# Recognition of a lactococcin 972 family bacteriocin by a nanobody

The target was a lactococcin 972 family bacteriocin from Arthrobacter, possibly a single domain of it.

Target sequence: MSFKKKFALLGLTAALSAGALAPAMAASMNVGGGVLEYGTNGSVAYSNYFHARMNHYSTVQANGANYSSGCTVANAWSFKSVTQIPGVSYQYFYNFC

Starting nanobody, numbered sequentially along the chain: QVQLQESGGGLVQAGGSLRLSCAASGTTLSFYSGGWYRQAPGKEREFVATILVTGITAYADSVKGRFTISRDNAKNTVYLQMNSLKPEDTAVYYCAVRGPSDPRKIYWGQGTQVTVSS

In silico complex, binder last:
């Protein structure tokens, strides 16, 4: 049983492609020593990231354009969402700052 | 209308344990991330723990290994098990819930006092 998830990065960070998972998916995973919460709900596409020790930010990429949160201090959640548009491909990223 | 009621706070000796509960009404908690924050006198409210819709958890470094967040969706309740308590854990503890897609709309409880004596 082999499972491979593509991670696309902004800088040195992992990113997740959600094209096949776009409809009504709430997902999360442990990555980069923190927690990424991401997905779409029919209204927004979102990327939220938490790291206890590192300053960080999160990004939603819509058809190749990046929309990022501000730099967030350690021990807090970063949040970013954009309006979900039918036919748009979304990818989700985090990074340290 | 979402309402959150915390319980389980109190006075405990250092090294002791408490279990906080947060009962929700007016919503189904399984659609929300549950969380706990705390505020000591004269300090800003700080993040303690969260349990995401998926069940993944995150903790502040200061409580990791000592505190455990959990939920019981059948009881519409989020819990915080606090072990090995320290005087530095003294604070009002607030339950918080948020949806992943609108994280700026956070619903808060009224808070429960936890006091850890040395």
């Amino acid at each position: 049983m082999s499972f491979k998830k593509k991670f696309a990065l902004l800088g040195l960070t992992a990113a997740l492609s959600a094209g096949a998972l776009a409809p009504a998916m709430a997902a999360s995973m442990n990555v980069g020593g923190g927690v990424l919460e991401y997905g779409t709900n029919g209204s927004v596409a979102y990327s939220n990231y938490f790291h206890a020790r590192m300053n960080h930010y999160s990004t939603v990429q819509a058809n190749g354009a990046n929309y990022s949160s501000g730099c967030t201090v350690a021990n807090a959640w970063s949040f970013k969402s954009v309006t979900q548009i039918p036919g748009v491909s979304y990818q989700y990223f985090y990074n340290f700052c | 209308q979402v309402q959150l009621q915390e319980s389980g706070g109190g006075l405990v000796q250092a090294g002791g344990s408490l279990r906080l509960s947060c009962a929700a009404s007016g919503t189904t908690l399984s659609f929300y991330s549950g969380g706990w924050y705390r505020q000591a006198p004269g300090k800003e409210r700080e993040f303690v723990a969260t349990i995401l819709v998926t069940g993944i958890t995150a903790y502040a470094d200061s409580v990791k290994g000592r505190f455990t967040i959990s939920r019981d969706n059948a009881k519409n309740t989020v819990y915080l098990q606090m072990n090995s308590l320290k005087p530095e854990d003294t604070a009002v503890y607030y339950c918080a819930v948020r949806g992943p897609s609108d994280p700026r709309k956070i619903y808060w409880g009224q808070g429960t006092q936890v006091t850890v004596s040395s």

Every structure and every verdict on binding below came from prediction, and none from measurement.

## CDR3, CDR1 and the surroundings of target Glu37

With Pro100Ile in place in CDR3, the binder of the first trial was predicted to roughly match its parent, the starting design. The proline had rested against target Glu37 and Tyr46, with a backbone hydrogen bond to Asn48. Isoleucine instead met target Ala26 and bonded through its backbone to Asn41, while binder Ser101 lost its contacts and binder Leu52 left Glu37. The new contacts may have offset the losses, but the mutation was not kept.

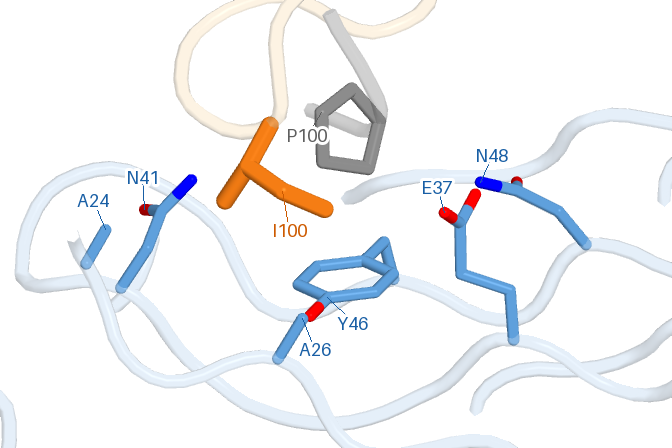
Pro100Ile near target Ala26, Glu37, Asn41, Tyr46 and Asn48, with the old side chain in gray, the new one in orange and target residues in blue. Each close-up shows one of several predicted models, with close polar atoms joined by dashes; the discussion ignores those that don't recur across predictions.

Ser33Leu, in CDR1, sent predicted binding far below that of the parent. The serine had formed a hydrogen bond with Glu37, on a strand of the target, and the variant could not be placed on the target with confidence. Leucine has no hydroxyl to offer a carboxylate and needs more room, either of which could account for the loss.

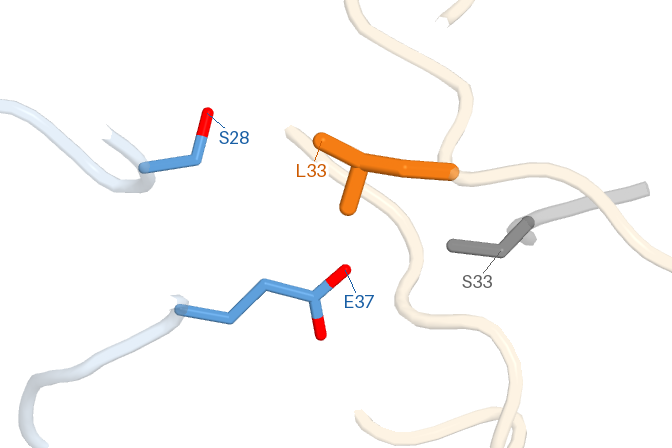
Ser33Leu beside target Ser28 and Glu37.

Against the parent, Ser101Ala/Ile106Met was predicted to make a better binder, and this CDR3 variant became the new parent. Alanine gave up the serine's hydrogen bond to target Asn41 but stayed against Tyr46, so that bond was evidently dispensable. Position 106 had no lasting contact with the target before or after. The contacts did not explain the gain, and neither mutation could be credited alone.

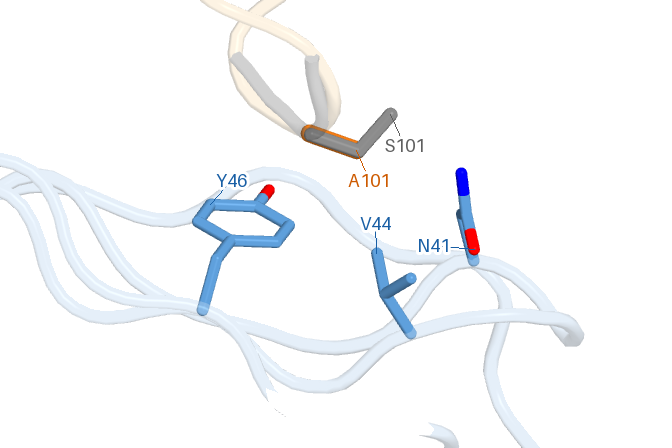
Ser101Ala with target Asn41, Val44 and Tyr46.

Predicted affinity after Ser33Leu/Tyr59His was greatly reduced, and no reliable complex emerged. The hydroxyl that bonded to target Glu37 was again removed, whereas Tyr59, in CDR2, had only grazed target Phe50 and Ala52. Since Ser33Leu had caused a large loss by itself, the trial said little about the histidine.

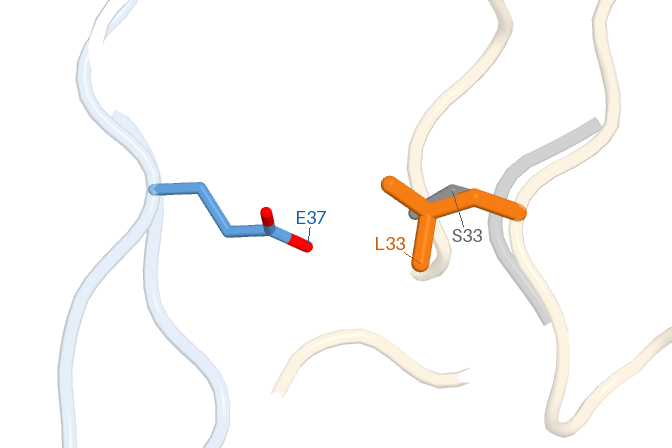
Ser33Leu next to target Glu37.

With Phe31Leu/Gly34Ala in place, the binder was predicted to outbind the parent, and both mutations were carried forward. Neither CDR1 position held a steady contact with the target in either design. They flank binder Ser33, and alanine restricts a backbone more than glycine does, so the pair may have helped to position that serine. The contacts themselves offered no explanation.

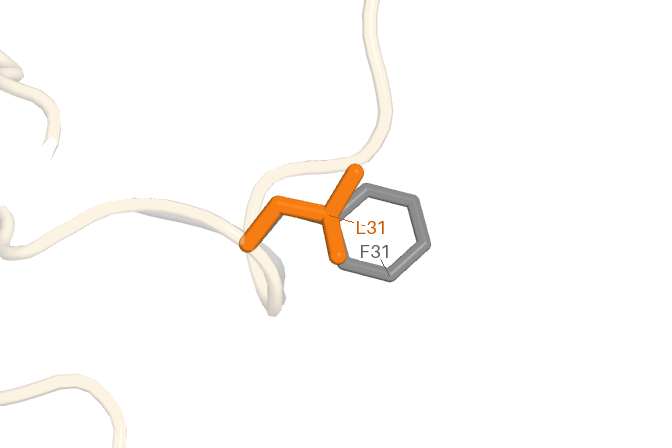
Phe31Leu, with no target residue near enough to be drawn.

## CDR2, CDR3 and the target's aromatic side chains

Leu52Met/Pro103Tyr brought computed binding far down from the parent's level and left the binding mode uncertain. Leu52 of CDR2 had lain against target Glu37 and Trp77, and Pro103 of CDR3 against target Phe79. A flexible methionine may have fitted less well than the branched leucine, or tyrosine may have been too large for the proline's place. The trial could not separate these possibilities.

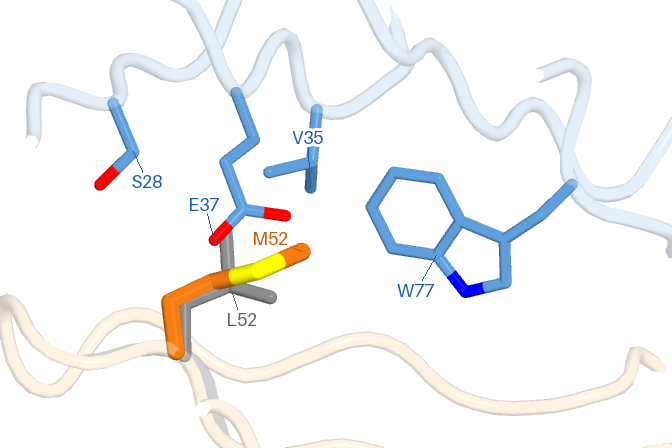
Leu52Met among target Ser28, Val35, Glu37 and Trp77.

Relative to the parent, Leu52Ser/Tyr59Arg was expected to leave a much poorer binder. Serine traded the leucine's packing on target Glu37 and Trp77 for a hydrogen bond to Ser28, and the arginine merely brushed target Ala52. Elsewhere, framework Phe47 stopped packing against target Asn75 and Trp77, binder Thr54 parted from target Ala27, and binder Lys64 came near the like charge of target Arg53. The added hydrogen bond seemed a poor return for so much lost packing.

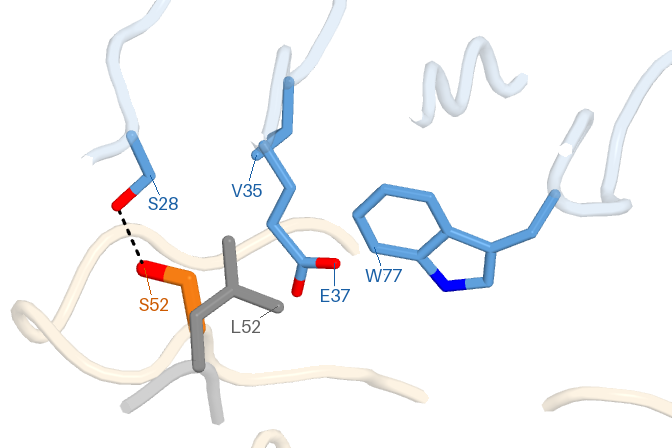
Leu52Ser with target Ser28, Val35, Glu37 and Trp77.

Modelled affinity after Tyr59Phe/Pro100Phe was reduced. Position 59 kept its glancing contact with target Phe50 and Ala52, and the visible changes lay in CDR3. Phe100 retained target Tyr46 but exchanged Glu37 for Ala26, and its backbone hydrogen bond moved from Asn48 to Asn41. Binder Ala101 lost the packing it had in the parent against target Asn41 and Tyr46, while binder Arg104 reached target Phe79. The large ring may have shifted the loop unfavorably, although its effect was not isolated.

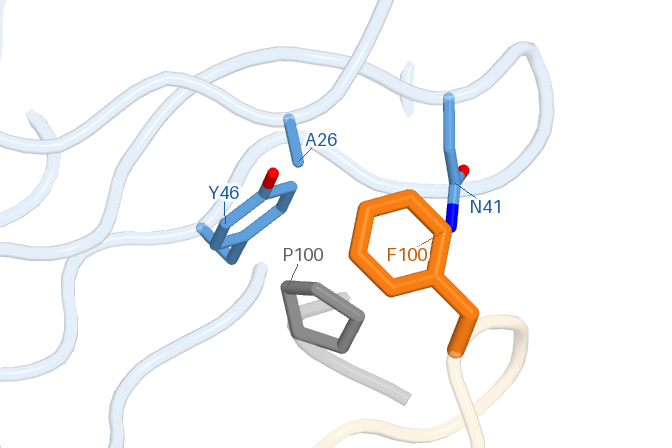
Pro100Phe near target Ala26, Asn41 and Tyr46, with the old binder laid onto the new pose.

With Tyr59Phe/Arg98Phe in place, the binder was predicted to fall far short of the parent, and it had no dependable position on the target. Arg98 of CDR3 had formed a salt bridge with target Glu37 while lying against Phe79. Phenylalanine could in principle pack with that ring but could not pair with the carboxylate. The lost charge was a likelier cause than the hydroxyl removed from the peripheral binder Tyr59.

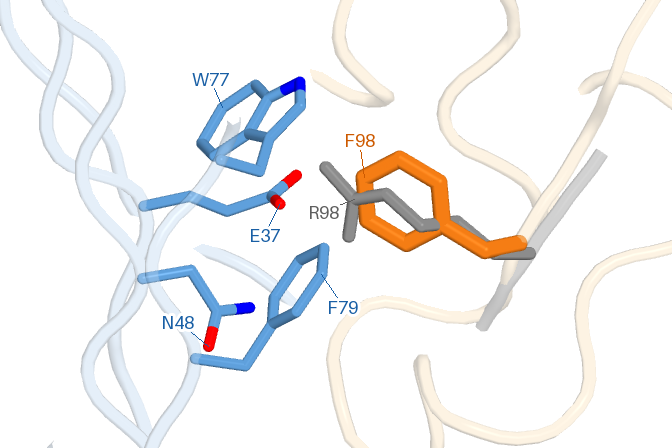
Arg98Phe with target Glu37, Asn48, Trp77 and Phe79.

Thr50Tyr, in CDR2, lowered predicted binding sharply against the parent. Threonine had packed against target Trp77, and tyrosine kept that contact while also reaching target Phe50. The contacts therefore did not account for the loss. Possibly the space beside Trp77 suited the compact threonine, and a ring could be accommodated only with strain.

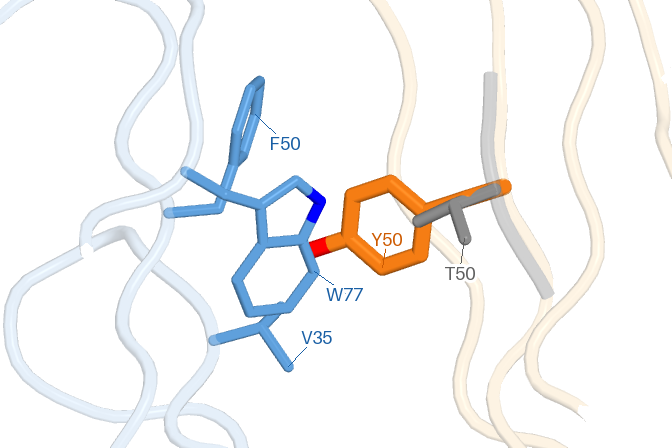
Thr50Tyr beside target Val35, Phe50 and Trp77.

Compared with the parent, Arg98Ile was predicted to give a far weaker binder, with no well-defined complex. Here the arginine was replaced alone, so the loss could be assigned to its position. Isoleucine is hydrophobic but short and uncharged, which suggested that the site between target Glu37 and Phe79 needed the arginine's charge, its reach or both.

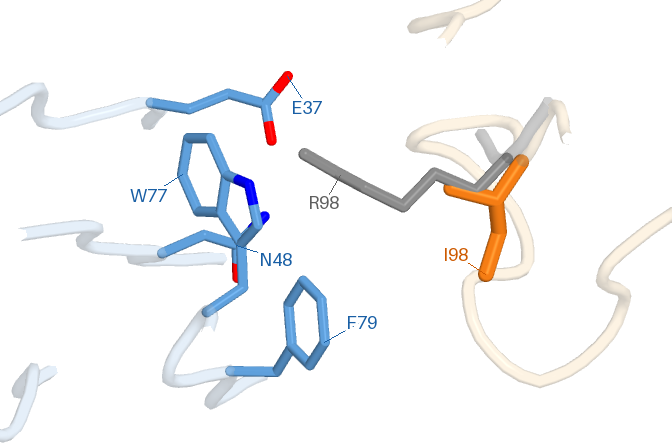
Arg98Ile near target Glu37, Asn48, Trp77 and Phe79, with the variant laid onto the earlier design's pose.

## CDR3 along target Tyr46 and Phe79

Computed affinity after Gly99Arg was improved, and this variant became the parent. Neither glycine nor arginine engaged the target steadily. The differences appeared in CDR2, where Leu52 and Ala58 gained packing against target Val35 and Thr50 eased away from target Trp77. Replacing a flexible glycine between binder Arg98 and Pro100 may have steadied CDR3 and adjusted how the nanobody sat. No new salt bridge was seen.

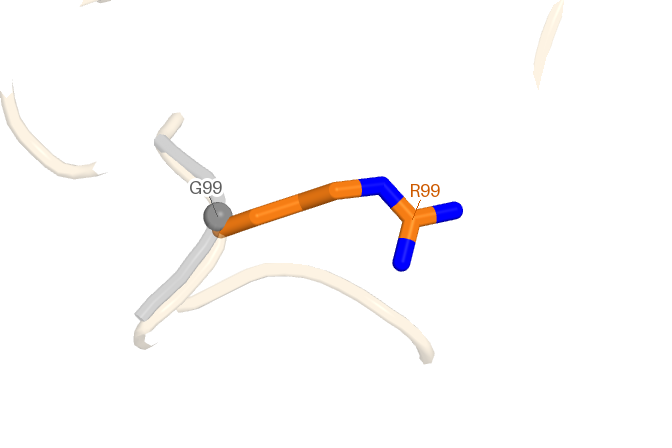
Gly99Arg, with no target residue close enough to be shown.

Carrying Thr54Asn/Arg98Ser, the binder was predicted to underperform the new parent by a wide margin and could not be placed reliably. Thr54 of CDR2 had fitted against target Ala27 and Ser28 and formed a hydrogen bond with the latter. Serine at 98 could supply neither the salt bridge to target Glu37 nor a long side chain for Phe79. Given the result with Arg98Ile, that change was probably sufficient, and the effect of Thr54Asn remained unknown.

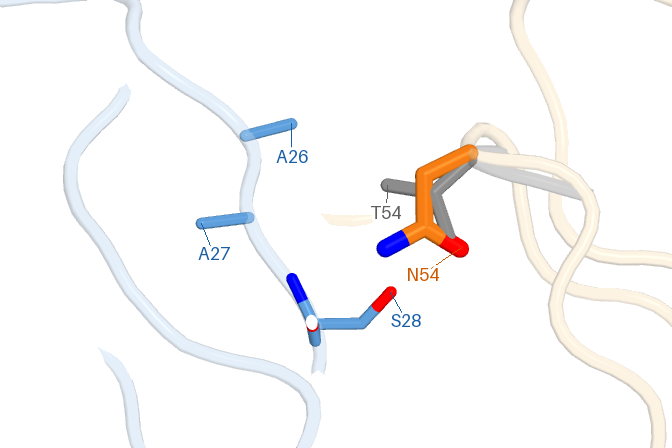
Thr54Asn near target Ala26, Ala27 and Ser28, with the variant laid onto the earlier design's pose.

Pro100Leu/Pro103Leu took modelled binding far below the parent's. Leu100 contacted target Ala26 and Glu37 but lacked the backbone hydrogen bond to Asn48, and Leu103 lay against target Tyr46 instead of Phe79. Binder Ala101 lost target Asn41 and Tyr46, and binder Leu52 lost Val35, although binder Thr50 regained Trp77. Proline constrains the backbone, so replacing both probably let the loop settle into a less suitable shape.

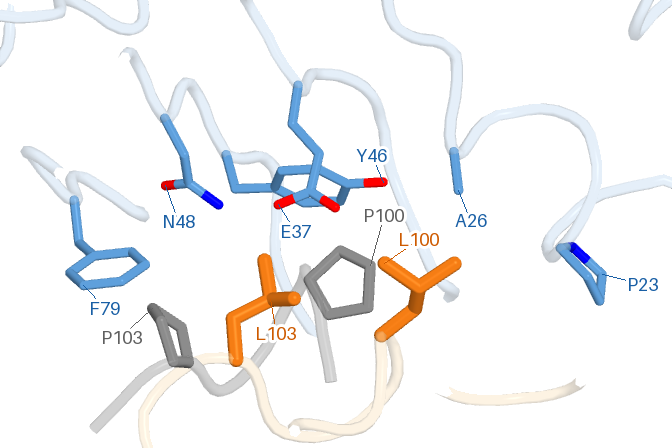
Pro100Leu/Pro103Leu with target Ala26, Glu37, Tyr46, Asn48 and Phe79.

Against the parent, Ala34Gly/Pro103Gly was predicted to leave binding about unchanged, and the parent was retained. Position 34, back to its original glycine, still had no steady target contact. Gly103 only skimmed target Phe79, but binder Arg104 took up packing on that ring and binder Thr50 returned to target Trp77. Neither Ala34 nor Pro103 seemed essential in this combination, perhaps because other residues compensated.

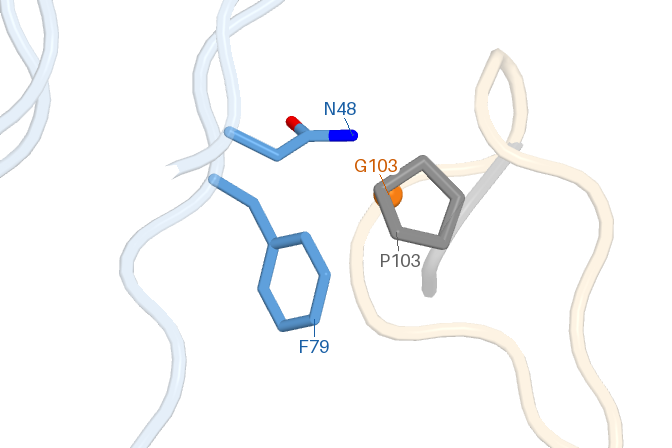
Pro103Gly beside target Asn48 and Phe79.

Expected affinity after Arg98Asp/Pro100Ile was much reduced, and no convincing bound arrangement was found. Isoleucine removed the proline that lay on target Glu37 and Tyr46, but that mutation had been tolerated in the starting design. Aspartate was the likelier cause, since it put a negative charge where the positive partner of target Glu37 had been.

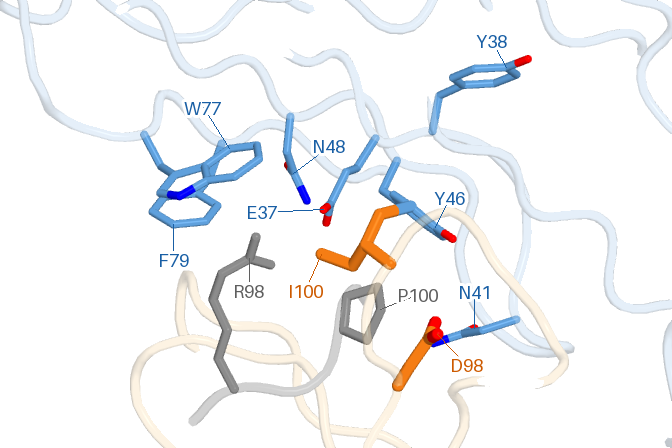
Arg98Asp/Pro100Ile with target Glu37, Asn41, Tyr46, Asn48, Trp77 and Phe79.

## The loops over target Trp77, Val35 and Glu37

With Thr50Asn in place, the binder was predicted to bind far less well than the parent, and its placement became uncertain. Thr50 touched target Trp77 only lightly in this parent, so direct contact hardly explained the size of the loss. Because tyrosine had also fared badly, the small, beta-branched threonine may have mattered for supporting the binder's own surface beside the tryptophan.

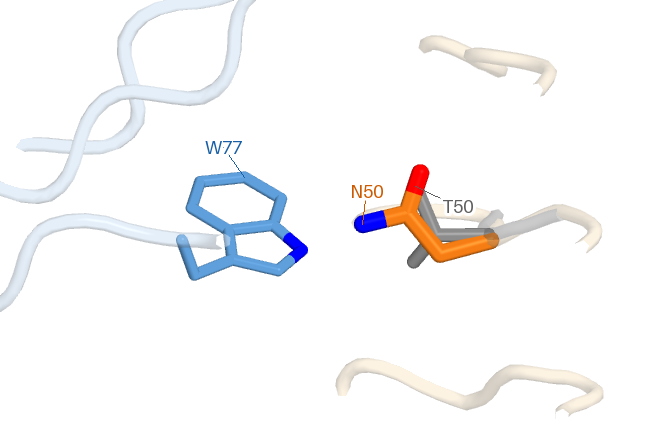
Thr50Asn beside target Trp77, with the variant laid onto the earlier design's pose.

Leu52Phe/Ile56Asn, both in CDR2, drove predicted binding steeply down from the parent's. Phe52 preserved the leucine's contacts with target Val35, Glu37 and Trp77. Ile56 had packed against target Ser28, Met29 and Val35, whereas asparagine made only faint contact with Ser28, Met29 and Asn30. Framework Phe47 also lost its packing and backbone hydrogen bond with target Asn75. A polar amide probably suited the methionine and valine poorly, though the extra bulk at 52 may have contributed.

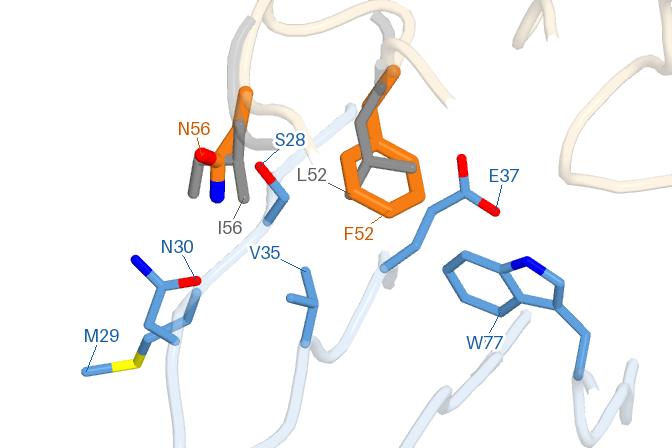
Leu52Phe/Ile56Asn with target Ser28, Met29, Asn30, Val35, Glu37 and Trp77.

Set against the parent, Pro100Asn was predicted to yield a poorer binder. Asparagine kept the proline's packing on target Glu37 and Tyr46 and its backbone hydrogen bond to Asn48, so the local contacts did not explain the decline. Farther away, binder Leu52 and Ala58 lost target Val35, while binder Arg104 gained target Phe79. As isoleucine had been tolerated earlier, the cost may have come from polarity or from the shift at CDR2, more than from losing the proline ring itself.

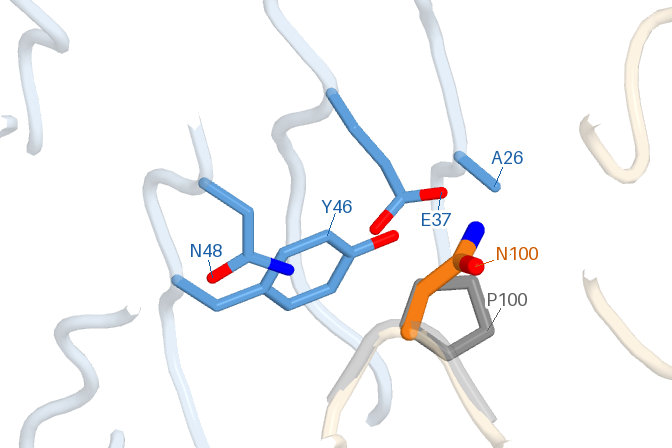
Pro100Asn with target Ala26, Glu37, Tyr46 and Asn48.

## The interface as a whole

The best design was the parent established by Gly99Arg, which carried Phe31Leu/Gly34Ala/Gly99Arg/Ser101Ala/Ile106Met. It was predicted to bind far better than the starting nanobody, and its interface was modelled with confidence.

Final sequence: QVQLQESGGGLVQAGGSLRLSCAASGTTLSLYSAGWYRQAPGKEREFVATILVTGITAYADSVKGRFTISRDNAKNTVYLQMNSLKPEDTAVYYCAVRRPADPRKMYWGQGTQVTVSS

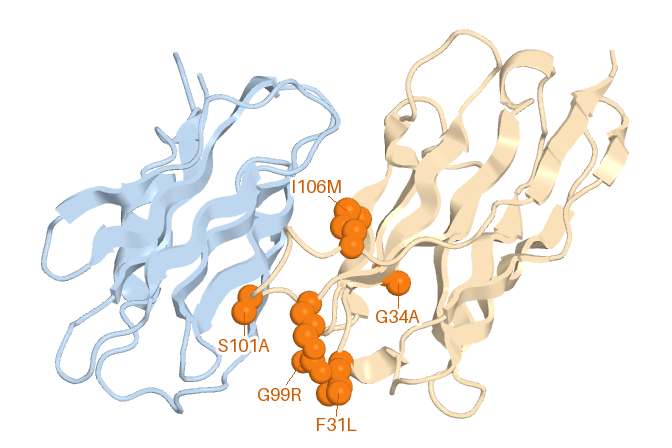
The whole final complex, with the target in pale blue, the binder in pale orange and the side chains that differ from the start as orange spheres.

The predictions favored a binder that met target Glu37 with a small hydrogen-bonding serine at 33 and an arginine at 98, which also lay against target Phe79. Beside this polar center they favored hydrophobic packing, with binder Phe47, Leu52, Ile56 and Ala58 covering target Met29, Val35, Phe50 and Trp77, and a compact threonine at binder position 50. The best design also kept the hydrogen bond from its Thr54 to target Ser28 and the salt bridge from its Asp61 to target Arg53, though neither was tested in isolation.

In CDR3, the predictions were compatible with Pro100 and a small Ala101 against target Tyr46, and with proline or glycine at 103 near target Phe79. The improvements came from changes mostly outside direct contact that left the central interactions intact. The changes to avoid, as predicted, were replacement of Arg98, leucine at 33, tyrosine or asparagine at 50, and asparagine at 100. On the weaker evidence of paired mutations, the predictions also disfavored replacing Leu52, making position 56 polar, and putting phenylalanine or leucine at 100 or a large side chain at 103.